Designing a minibinder for a cytidylate kinase-like protein

The surface this binder covers is built mostly from helices and their adjoining loops, and it mixes exposed hydrophobic side chains with charged ones. It belongs to a cytidylate kinase-like family protein from Ligaoa zhengdingensis.

The target sequence is MKHPVIVTISRQYGSGGRTIGRLLAEKLGVPFYDKELIELAAKESGLDESVLASADEQVSSSLLYSLSLGMYAGVGRADSMNGLSINDRVYVHQAKVIRDIAQKGPCVIVGRCADSILAGRADVVSVYIHASREARLRRVVEQYGMDPHRAENELQKIDKRRTAYHDYYADTKWGRAENYQLSLDTSRLSDEGAAAAISTYLEFFDPAANK

The starting minibinder, 94 residues long, is SSELDEAQEAYDEFEDVLRRLPYSYRFWLLGNAAKMLMKLAKKGKDIAEETIEFVRFMLVEAAENMEPEDFKELEKALDKFLDKVRKVMKERRQ

The two are predicted to dock like this:
């Protein structure tokens, strides 16, 4: 790869997108961000260990409920001294973390509207990982160990939550091919094969091309 | 009540399973969310189904980061606990 880039990965649940992102980061020798974003966002929004351990049960229930609403609908309502809901504050902090990470150098970032937050940068490659319903069901049952009679409903719920979160905070619609530099169907690819396909795209990607 | 006692037993089993896994921030959050559900149930507080579903979502989001055997054991224990919490809520609304 001759041009250092930031790769953002959006994905359907059970498509292998997180695993593919991790393998890609290993292949490129760059940092991989998923867990760190959650921890940093939690600390910035005041949802760290000490808050949950010492919080009154009504406050803790309200925080969990607000997070659930944000995850389902992408909209939160909360009384706030700054006029922002808890979910909006978490989003703002995640956006700051994502921008700070992008300033440090090339990396792979999974989810959290990273494609939208970094939109307009020439050095960002947005990737959407998707697969057939059958392939995704097989992965969650066989690889994740999910109960087979729950799998289809859980898959639909998570994808709906991801869509709602993205569509609330972003100007683009989740999963539409034109909103990504690369949209990849992984139904008939190994995770390693999918990572190699993305790596090949990056070999030819030129942020200055067709300016 | 006997439903509350069963929920506590299921919670204790879930915590034992979770404690055997390597520490992660996601598991710390999941454990504290489950602990809060049990505390609210003990105090006679209403727990919305959306909150119960969110606790399950925290586990499902972690599935791709887990060995499948660990996920199966934790899902079974968590679902048993959450089902008991639902029974406590149903009993109280009647």
């Amino acid at each position: 790869m001759k041009h250092p880039v930031i790769v953002t990965i959006s994905r359907q649940y059970g498509s292998g997108g997180r695993t593919i992102g991790r393998l890609l980061a290993e292949k490129l020798g760059v940092p991989f961000y998923d867990k760190e974003l959650i921890e940093l966002a939690a600390k910035e929004s005041g949802l760290d260990e000490s808050v949950l351990a010492s919080a009154d049960e009504q406050v803790s229930s309200s925080l969990l409920y607000s997070l659930s609403l944000g995850m389902y609908a992408g909209v939160g309502r909360a009384d706030s001294m700054n006029g922002l809901s808890i979910n909006d504050r978490v989003y703002v902090h995640q956006a700051k973390v994502i921008r700070d990470i992008a300033q440090k150098g090339p990396c792979v970032i999974v989810g959290r509207c990273a494609d939208s937050i970094l939109a307009g940068r020439a050095d960002v490659v947005s990737v959407y990982i998707h697969a057939s319903r059958e392939a995704r069901l097989r992965r969650v049952v066989e690889q994740y160990g999910m109960d087979p009679h729950r799998a289809e409903n859980e898959l639909q719920k998570i994808d709906k939550r991801r869509t709602a979160y993205h569509d609330y905070y972003a100007d683009t619609k989740w999963g539409r091919a034109e909103n990504y530099q690369l949209s990849l169907d992984t139904s008939r690819l190994s995770d390693e094969g999918a990572a190699a396909a993305i790596s090949t795209y990056l070999e030819f990607f030129d942020p200055a091309a067709n300016k | 009540s006997s439903e509350l006692d069963e929920a506590q037993e299921a919670y204790d089993e879930f915590e034992d399973v979770l404690r055997r896994l390597p520490y992660s921030y996601r598991f710390w959050l999941l454990g504290n969310a489950a602990k809060m559900l049990m505390k609210l149930a003990k105090k006679g507080k209403d727990i919305a189904e959306e909150t119960i579903e969110f606790v399950r979502f925290m586990l499902v989001e972690a599935a791709e980061n887990m060995e499948p055997e660990d996920f199966k054991e934790l899902e079974k224990a968590l679902d048993k606990f959450l089902d008991k919490v639902r029974k406590v809520m149903k009993e109280r609304r009647q």

Every structure and binding outcome here is computed, with no laboratory measurement behind it. Each variant makes replacements in the baseline, meaning the best binder so far.

Does combining Glu50Thr, Val60Leu and Phe71His make the binder stick better? Binder Glu50 has no steady partner, Val60 in helix 3 nestles among target Tyr13, Met146, Glu154 and Ile158, and Phe71 in helix 4 rests on target Gly145 and Met146. No, predicted binding is far worse, and no reliable pose emerges. Reshaping two hydrophobic contacts may be responsible, though the replacements cannot be separated.

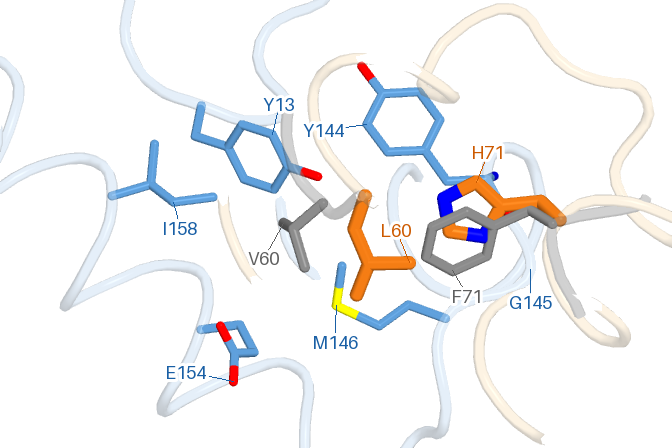
Val60Leu and Phe71His are laid onto the earlier pose near target Tyr13, Met146 and Ile158, with old side chains gray, new ones orange and target residues blue. Only one of the repeated predictions is pictured each time, with dashes for its possible hydrogen bonds; some don't hold up in repeat predictions, and the text doesn't count them.

Can Tyr25Pro out-bind the baseline? This helix 2 tyrosine touches target Glu39 and hydrogen-bonds to the backbone of target Leu47. No, it is predicted to fall short, with an uncertain pose. Proline lacks a backbone NH and may distort the helix.

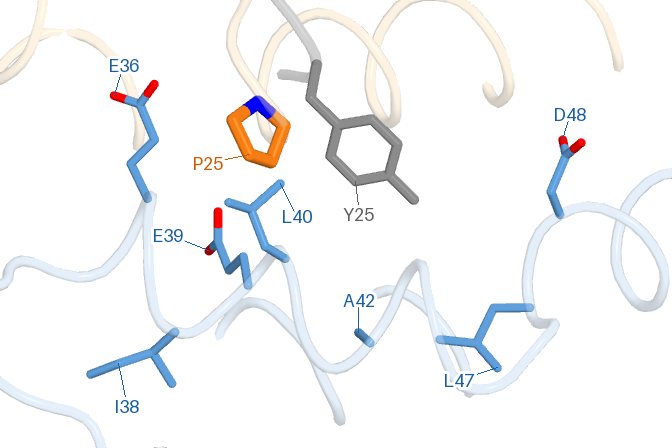
Tyr25Pro is shown with target Glu39, Leu40 and Leu47.

Does Arg56Lys strengthen or weaken the complex? The helix 3 arginine forms a salt bridge with target Glu154 while lying against the like-charged target Arg150. It does neither in the prediction, so the baseline stays. Lysine keeps both the bridge and the nearby positive charge, which probably explains the tie.

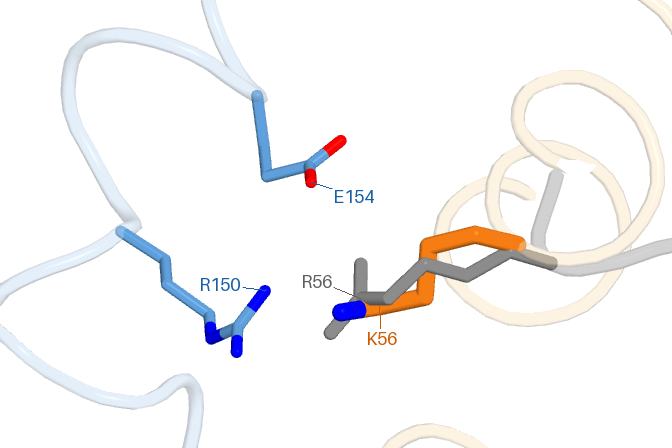
Arg56Lys is shown with target Arg150 and Glu154.

Do Met36Lys, Phe71Trp and Glu75Ala weaken binding? Binder Met36 in helix 2 touches target Leu64, Phe71 covers the target loop at Gly145 and Met146, and Glu75 grazes that loop and target Arg150. Yes, modelled binding weakens, and the pose is unresolved. A charge beside leucine or an oversized ring on the loop could be the cause.

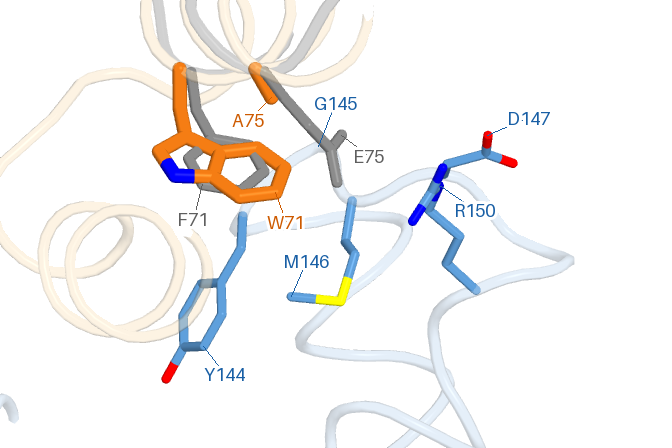
Phe71Trp and Glu75Ala are laid onto the earlier pose near target Gly145, Met146 and Arg150.

How would you rate Phe54Met, Glu64Gln and Pro68Ala together? Binder Phe54 meets target Leu67 and Ser68, Glu64 lies against target Arg18 and Tyr144, and Pro68 only brushes the region around that tyrosine. They are most likely very harmful, with far worse predicted binding. No dependable pose shows why, but losing the negative charge near target Arg18 may contribute.

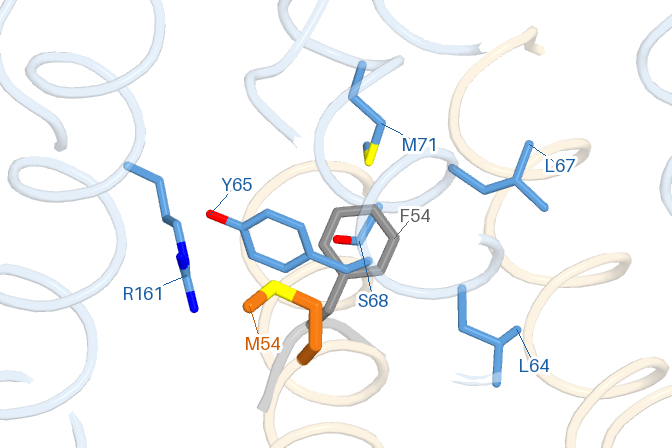
Phe54Met is shown with target Leu67, Ser68 and Met71.

Do Glu53Tyr and Phe57Gly give a tighter hold? In helix 3, Glu53 pairs with target Lys157, and Phe57 sits against target Met71, Ile158 and Arg161. No, computed binding worsens, and the binder has no clear placement. Glycine removes a packing side chain and tends to loosen helices, which may compound the loss of the salt bridge.

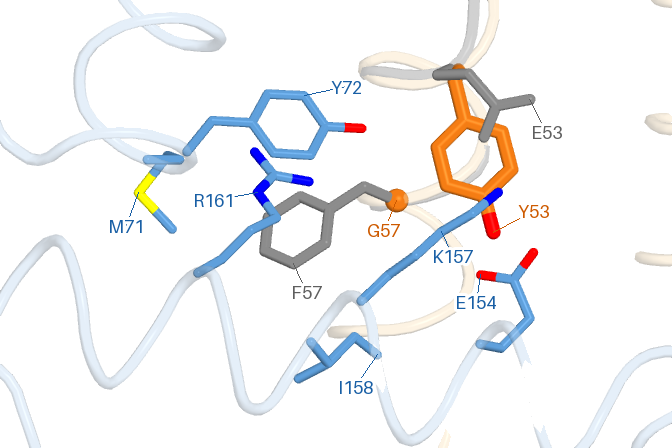
Phe57Gly and Glu53Tyr are laid onto the earlier pose near target Met71, Lys157 and Ile158.

Can Thr51Ile with Phe54Met beat the baseline, still the starting design? Binder Thr51 in helix 3 hardly reaches target Tyr65, while Phe54 contacts target Leu67 and Ser68. Yes, it is predicted to, and both replacements carry forward. The pose shifts: Ile51 meets target Leu63, Leu67 and Met81, Met54 meets target Leu67 and Met71, and binder Asn32 hydrogen-bonds to target Ser62 and Ser66. Better coverage of this hydrophobic patch is a plausible reason. Phe54Met also appeared in a losing variant, so a group's result need not apply to each member.

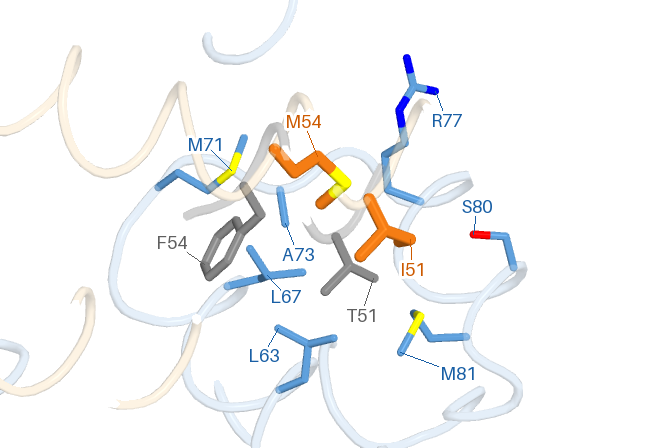
Phe54Met and Thr51Ile are shown with target Leu63, Leu67, Met71 and Met81.

Do Arg26Glu, Met36Asn and Lys39Glu, all in helix 2, strengthen or weaken the complex? Binder Arg26 forms a salt bridge with target Glu36, Met36 now touches target Val59, Ser62 and Leu63, and Lys39 leans on that same valine. They strengthen it in the model and join the baseline. Binder Asn36 keeps its neighbors and adds a hydrogen bond to target Ser62, Glu26 lies against target Lys35, and Glu39 stays on the valine. The new polar partnerships may outweigh the lost bridges, which include that of binder Glu53 to target Lys157.

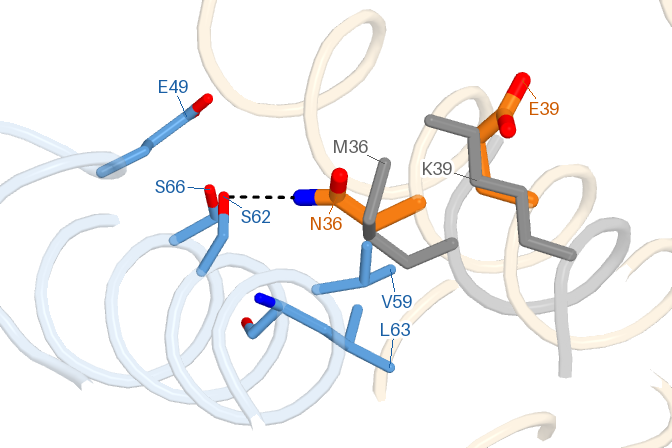
Met36Asn and Lys39Glu are shown with target Val59, Ser62 and Leu63.

Do Lys43Trp and Glu61Phe weaken binding? Binder Lys43 skims target Val59, while Glu61 touches target Ile158 and forms a salt bridge with target Arg162. Yes, predicted binding drops sharply, leaving no trustworthy pose. Phenylalanine cannot balance the arginine's charge, although the bulky tryptophan may also matter.

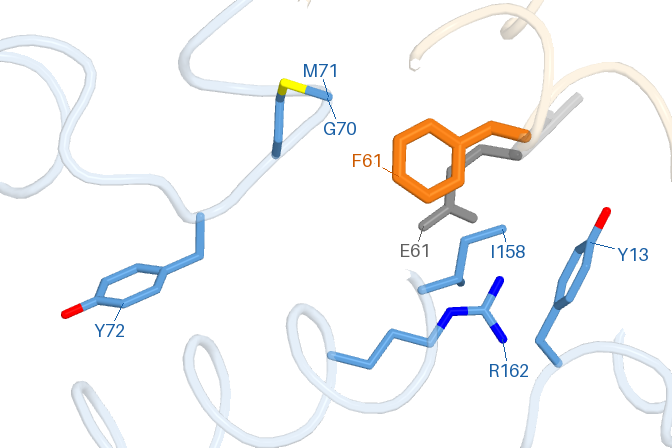
Glu61Phe is shown with target Ile158 and Arg162.

How should Glu53Arg, Lys72His and Glu75Tyr be rated? Binder Glu53 is just within reach of target Lys157, Lys72 rests on target Gly145, and Glu75 bridges to target Arg150 near target Glu154. They are most likely very harmful, as computed binding is far worse and the pose is undetermined. Removing acids that face positive target residues, and making one of them positive, probably spoils the charge match.

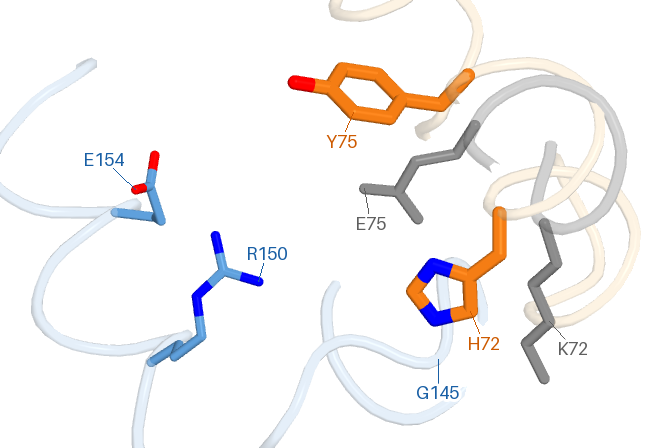
Glu75Tyr and Lys72His are shown with target Gly145, Arg150 and Glu154.

Do Leu29Phe, Phe71Arg and Glu75Asp help the binder stick? Binder Leu29 in helix 2 contacts target Ser66 and Leu69, Phe71 covers target Gly145 and Met146, and Glu75 pairs with target Arg150. No, modelled binding is much worse. Phe29 retains target Leu69, but Arg71 only grazes the loop, Asp75 has no steady partner, and binder Ala63 and Lys72 lose their contacts. This suggests that helix 4 loses its grip.

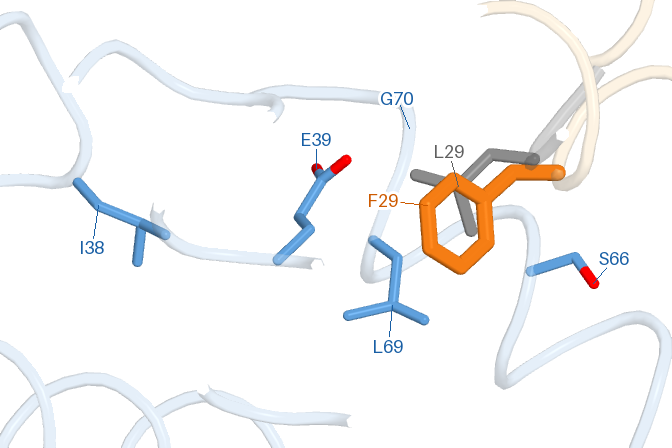
Leu29Phe is shown with target Ser66, Leu69 and Gly70.

Can Phe57Met out-bind the baseline? The ring currently lies against target Glu154, Lys157 and Ile158. Yes, by prediction it can, and it is kept. Met57 touches target Met71, Lys157 and Ile158, binder Met58 also reaches target Met71, and binder Glu53 regains its salt bridge. This lone replacement earns the credit, perhaps because a flexible hydrophobic chain lets helix 3 settle better than a rigid ring does.

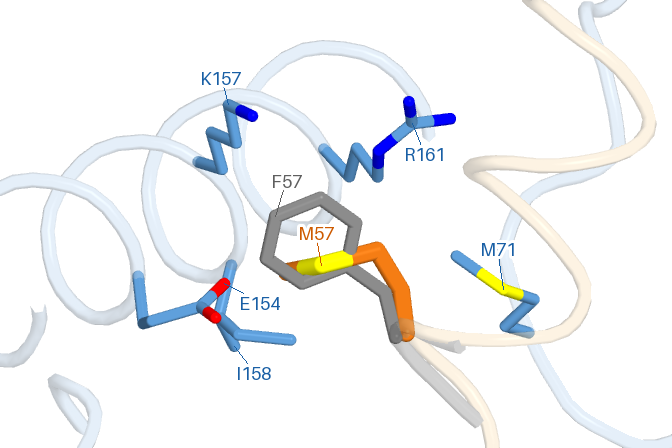
Phe57Met is shown with target Met71, Lys157 and Ile158.

Does Leu29Ile strengthen or weaken the complex? The leucine now touches target Glu39, Ser66 and Leu69. It is expected to do neither and is not adopted. Isoleucine keeps the serine and leucine contacts, so the lost glutamate contact seems to matter little.

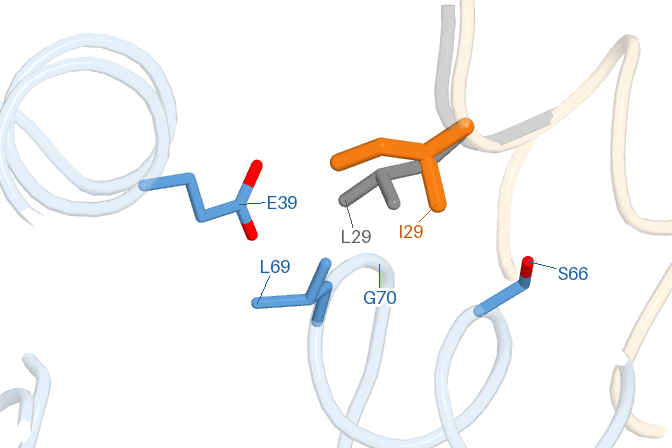
Leu29Ile is shown with target Glu39, Ser66 and Leu69.

Do Leu40Ala and Glu64Ala weaken binding? Binder Leu40 rests on target Val59, and Glu64 on target Arg18 and Tyr144. Yes, in the model they do. Ala40 scarcely reaches the valine, Ala64 keeps only the tyrosine, and binder Asn36 loses its hydrogen bond to target Ser62. Alanine is probably too short at one or both sites.

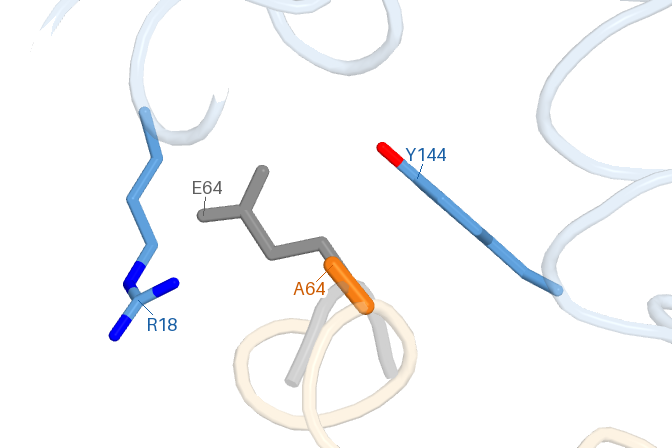
Glu64Ala is shown with target Arg18 and Tyr144.

Do Tyr25Glu, Leu40Met and Glu61Asp do anything to binding at all? Binder Tyr25 touches target Leu40, the binder's own Leu40 touches target Val59, and Glu61 meets target Ile158 and Arg162. Not really: the prediction is neutral, and the baseline stands. Glu25 bridges to target Lys43, Met40 covers target Val59 and Ser60, and Asp61 bridges to target Lys35 and Arg162. Added salt bridges may bring little because charged groups must give up water to form them.

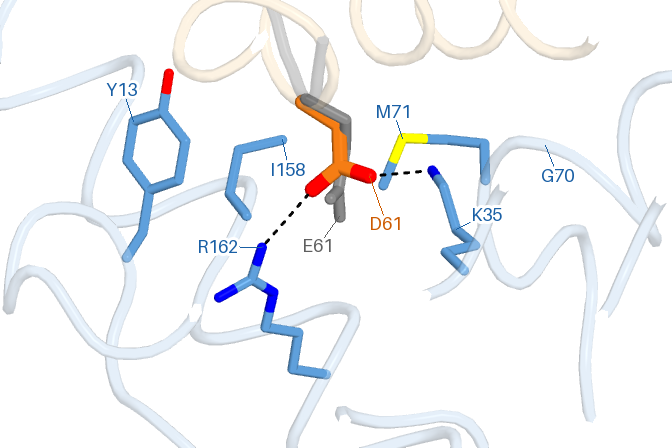
Glu61Asp is shown with target Lys35, Ile158 and Arg162.

What rating suits Tyr25Asn, Met54Ile and Val60Ile? Binder Tyr25 contacts target Leu40, Met54 contacts target Leu67 and Met71, and Val60 fits against target Tyr13, Glu154 and Ile158. They are most likely neutral for predicted binding, and none is kept. Asn25 has no lasting contact, Ile54 still covers target Leu67, and Ile60 preserves a backbone hydrogen bond to target Tyr13. Similar hydrophobic side chains appear to maintain the helix 3 packing.

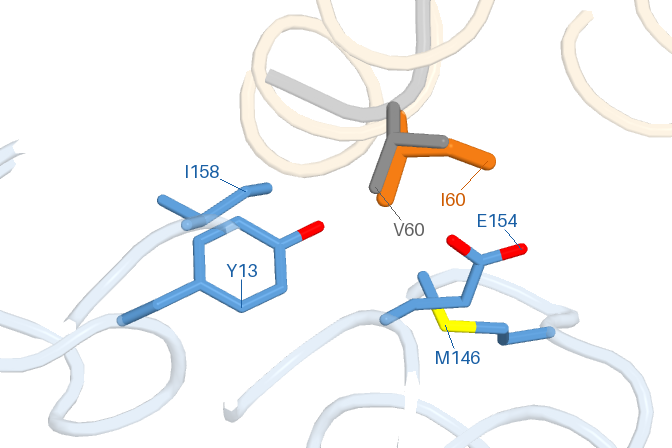
Val60Ile is shown with target Tyr13, Met146, Glu154 and Ile158.

Do Leu29Phe, Met57Leu and Phe71Tyr make the binder stick better? Binder Leu29 touches target Glu39, Ser66 and Leu69, Met57 touches target Met71, Lys157 and Ile158, and Phe71 rests on target Gly145. Yes, computed binding improves, and all three enter the baseline. Phe29 spans target Glu36, Leu69 and Gly70, Leu57 trades target Met71 for Arg161, and Tyr71 lies on target Met146. Leu29Phe fared badly alongside Arg71 and Asp75, so keeping a ring and a long acid on helix 4 may be the difference.

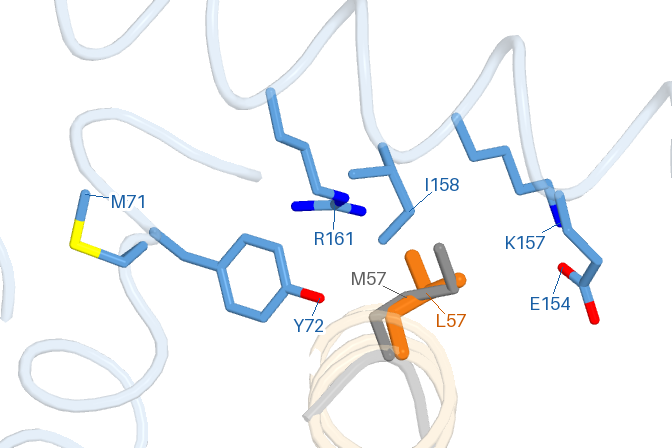
Met57Leu is shown with target Met71, Lys157, Ile158 and Arg161.

Can Lys43Phe with Val60Met surpass the baseline? Binder Lys43 brushes target Val59, and Val60 sits among target Tyr13, Glu154 and Ile158. No, it is predicted to fall far short. Met60 keeps the backbone hydrogen bond, but its side chain leaves target Tyr13 for Met146. Phe43 hardly engages, and binder Glu75 loses its bridge to target Arg150. The site may prefer a compact, beta-branched residue at position 60, though these contacts do not fully explain so large a drop.

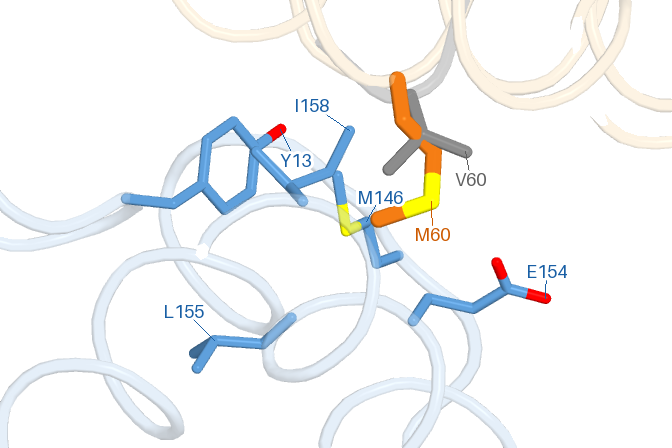
Val60Met is shown with target Tyr13, Met146, Glu154 and Ile158.

The best design overall carries Arg26Glu, Leu29Phe, Met36Asn, Lys39Glu, Thr51Ile, Phe54Met, Phe57Leu and Phe71Tyr. It is predicted to bind far better than the start, with a confidently modelled interface.

Its sequence is SSELDEAQEAYDEFEDVLRRLPYSYEFWFLGNAAKNLMELAKKGKDIAEEIIEMVRLMLVEAAENMEPEDYKELEKALDKFLDKVRKVMKERRQ

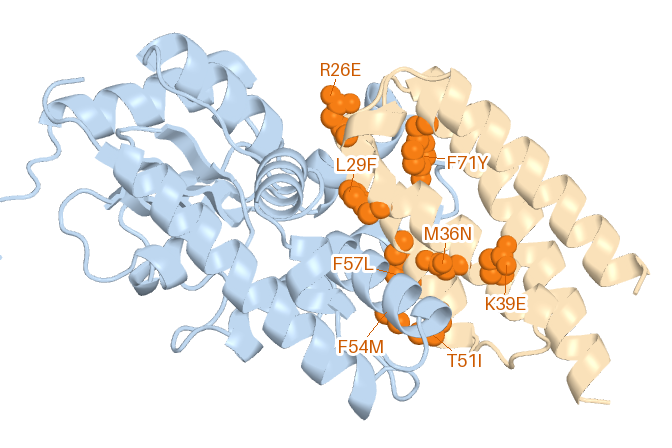
The final complex shows the target in pale blue and the binder in pale orange, with side chains that differ from the start as orange spheres.

Against this target, the predictions favor a hydrophobic face on binder helix 3: isoleucine at 51 and methionine or isoleucine at 54 around target Leu67, leucine or methionine at 57 against target Ile158, and valine or isoleucine at 60 beside target Tyr13. Around that face they favor acids, with binder positions 53, 61, 64 and 75 facing target Lys157, Arg162, Arg18 and Arg150, respectively. On the flanking helices they favor a hydrophobic residue at 29 on target Leu69, asparagine at 36 for target Ser62, leucine or methionine at 40 on target Val59, and phenylalanine or tyrosine at 71 by target Met146.

The predictions disfavor removing those acids, shortening the one at 75, or introducing proline at 25, glycine at 57, aromatic rings at 43, leucine or methionine at 60, and histidine, tryptophan or arginine at 71. Most of these preferences come from grouped replacements, so each is a lead to test singly.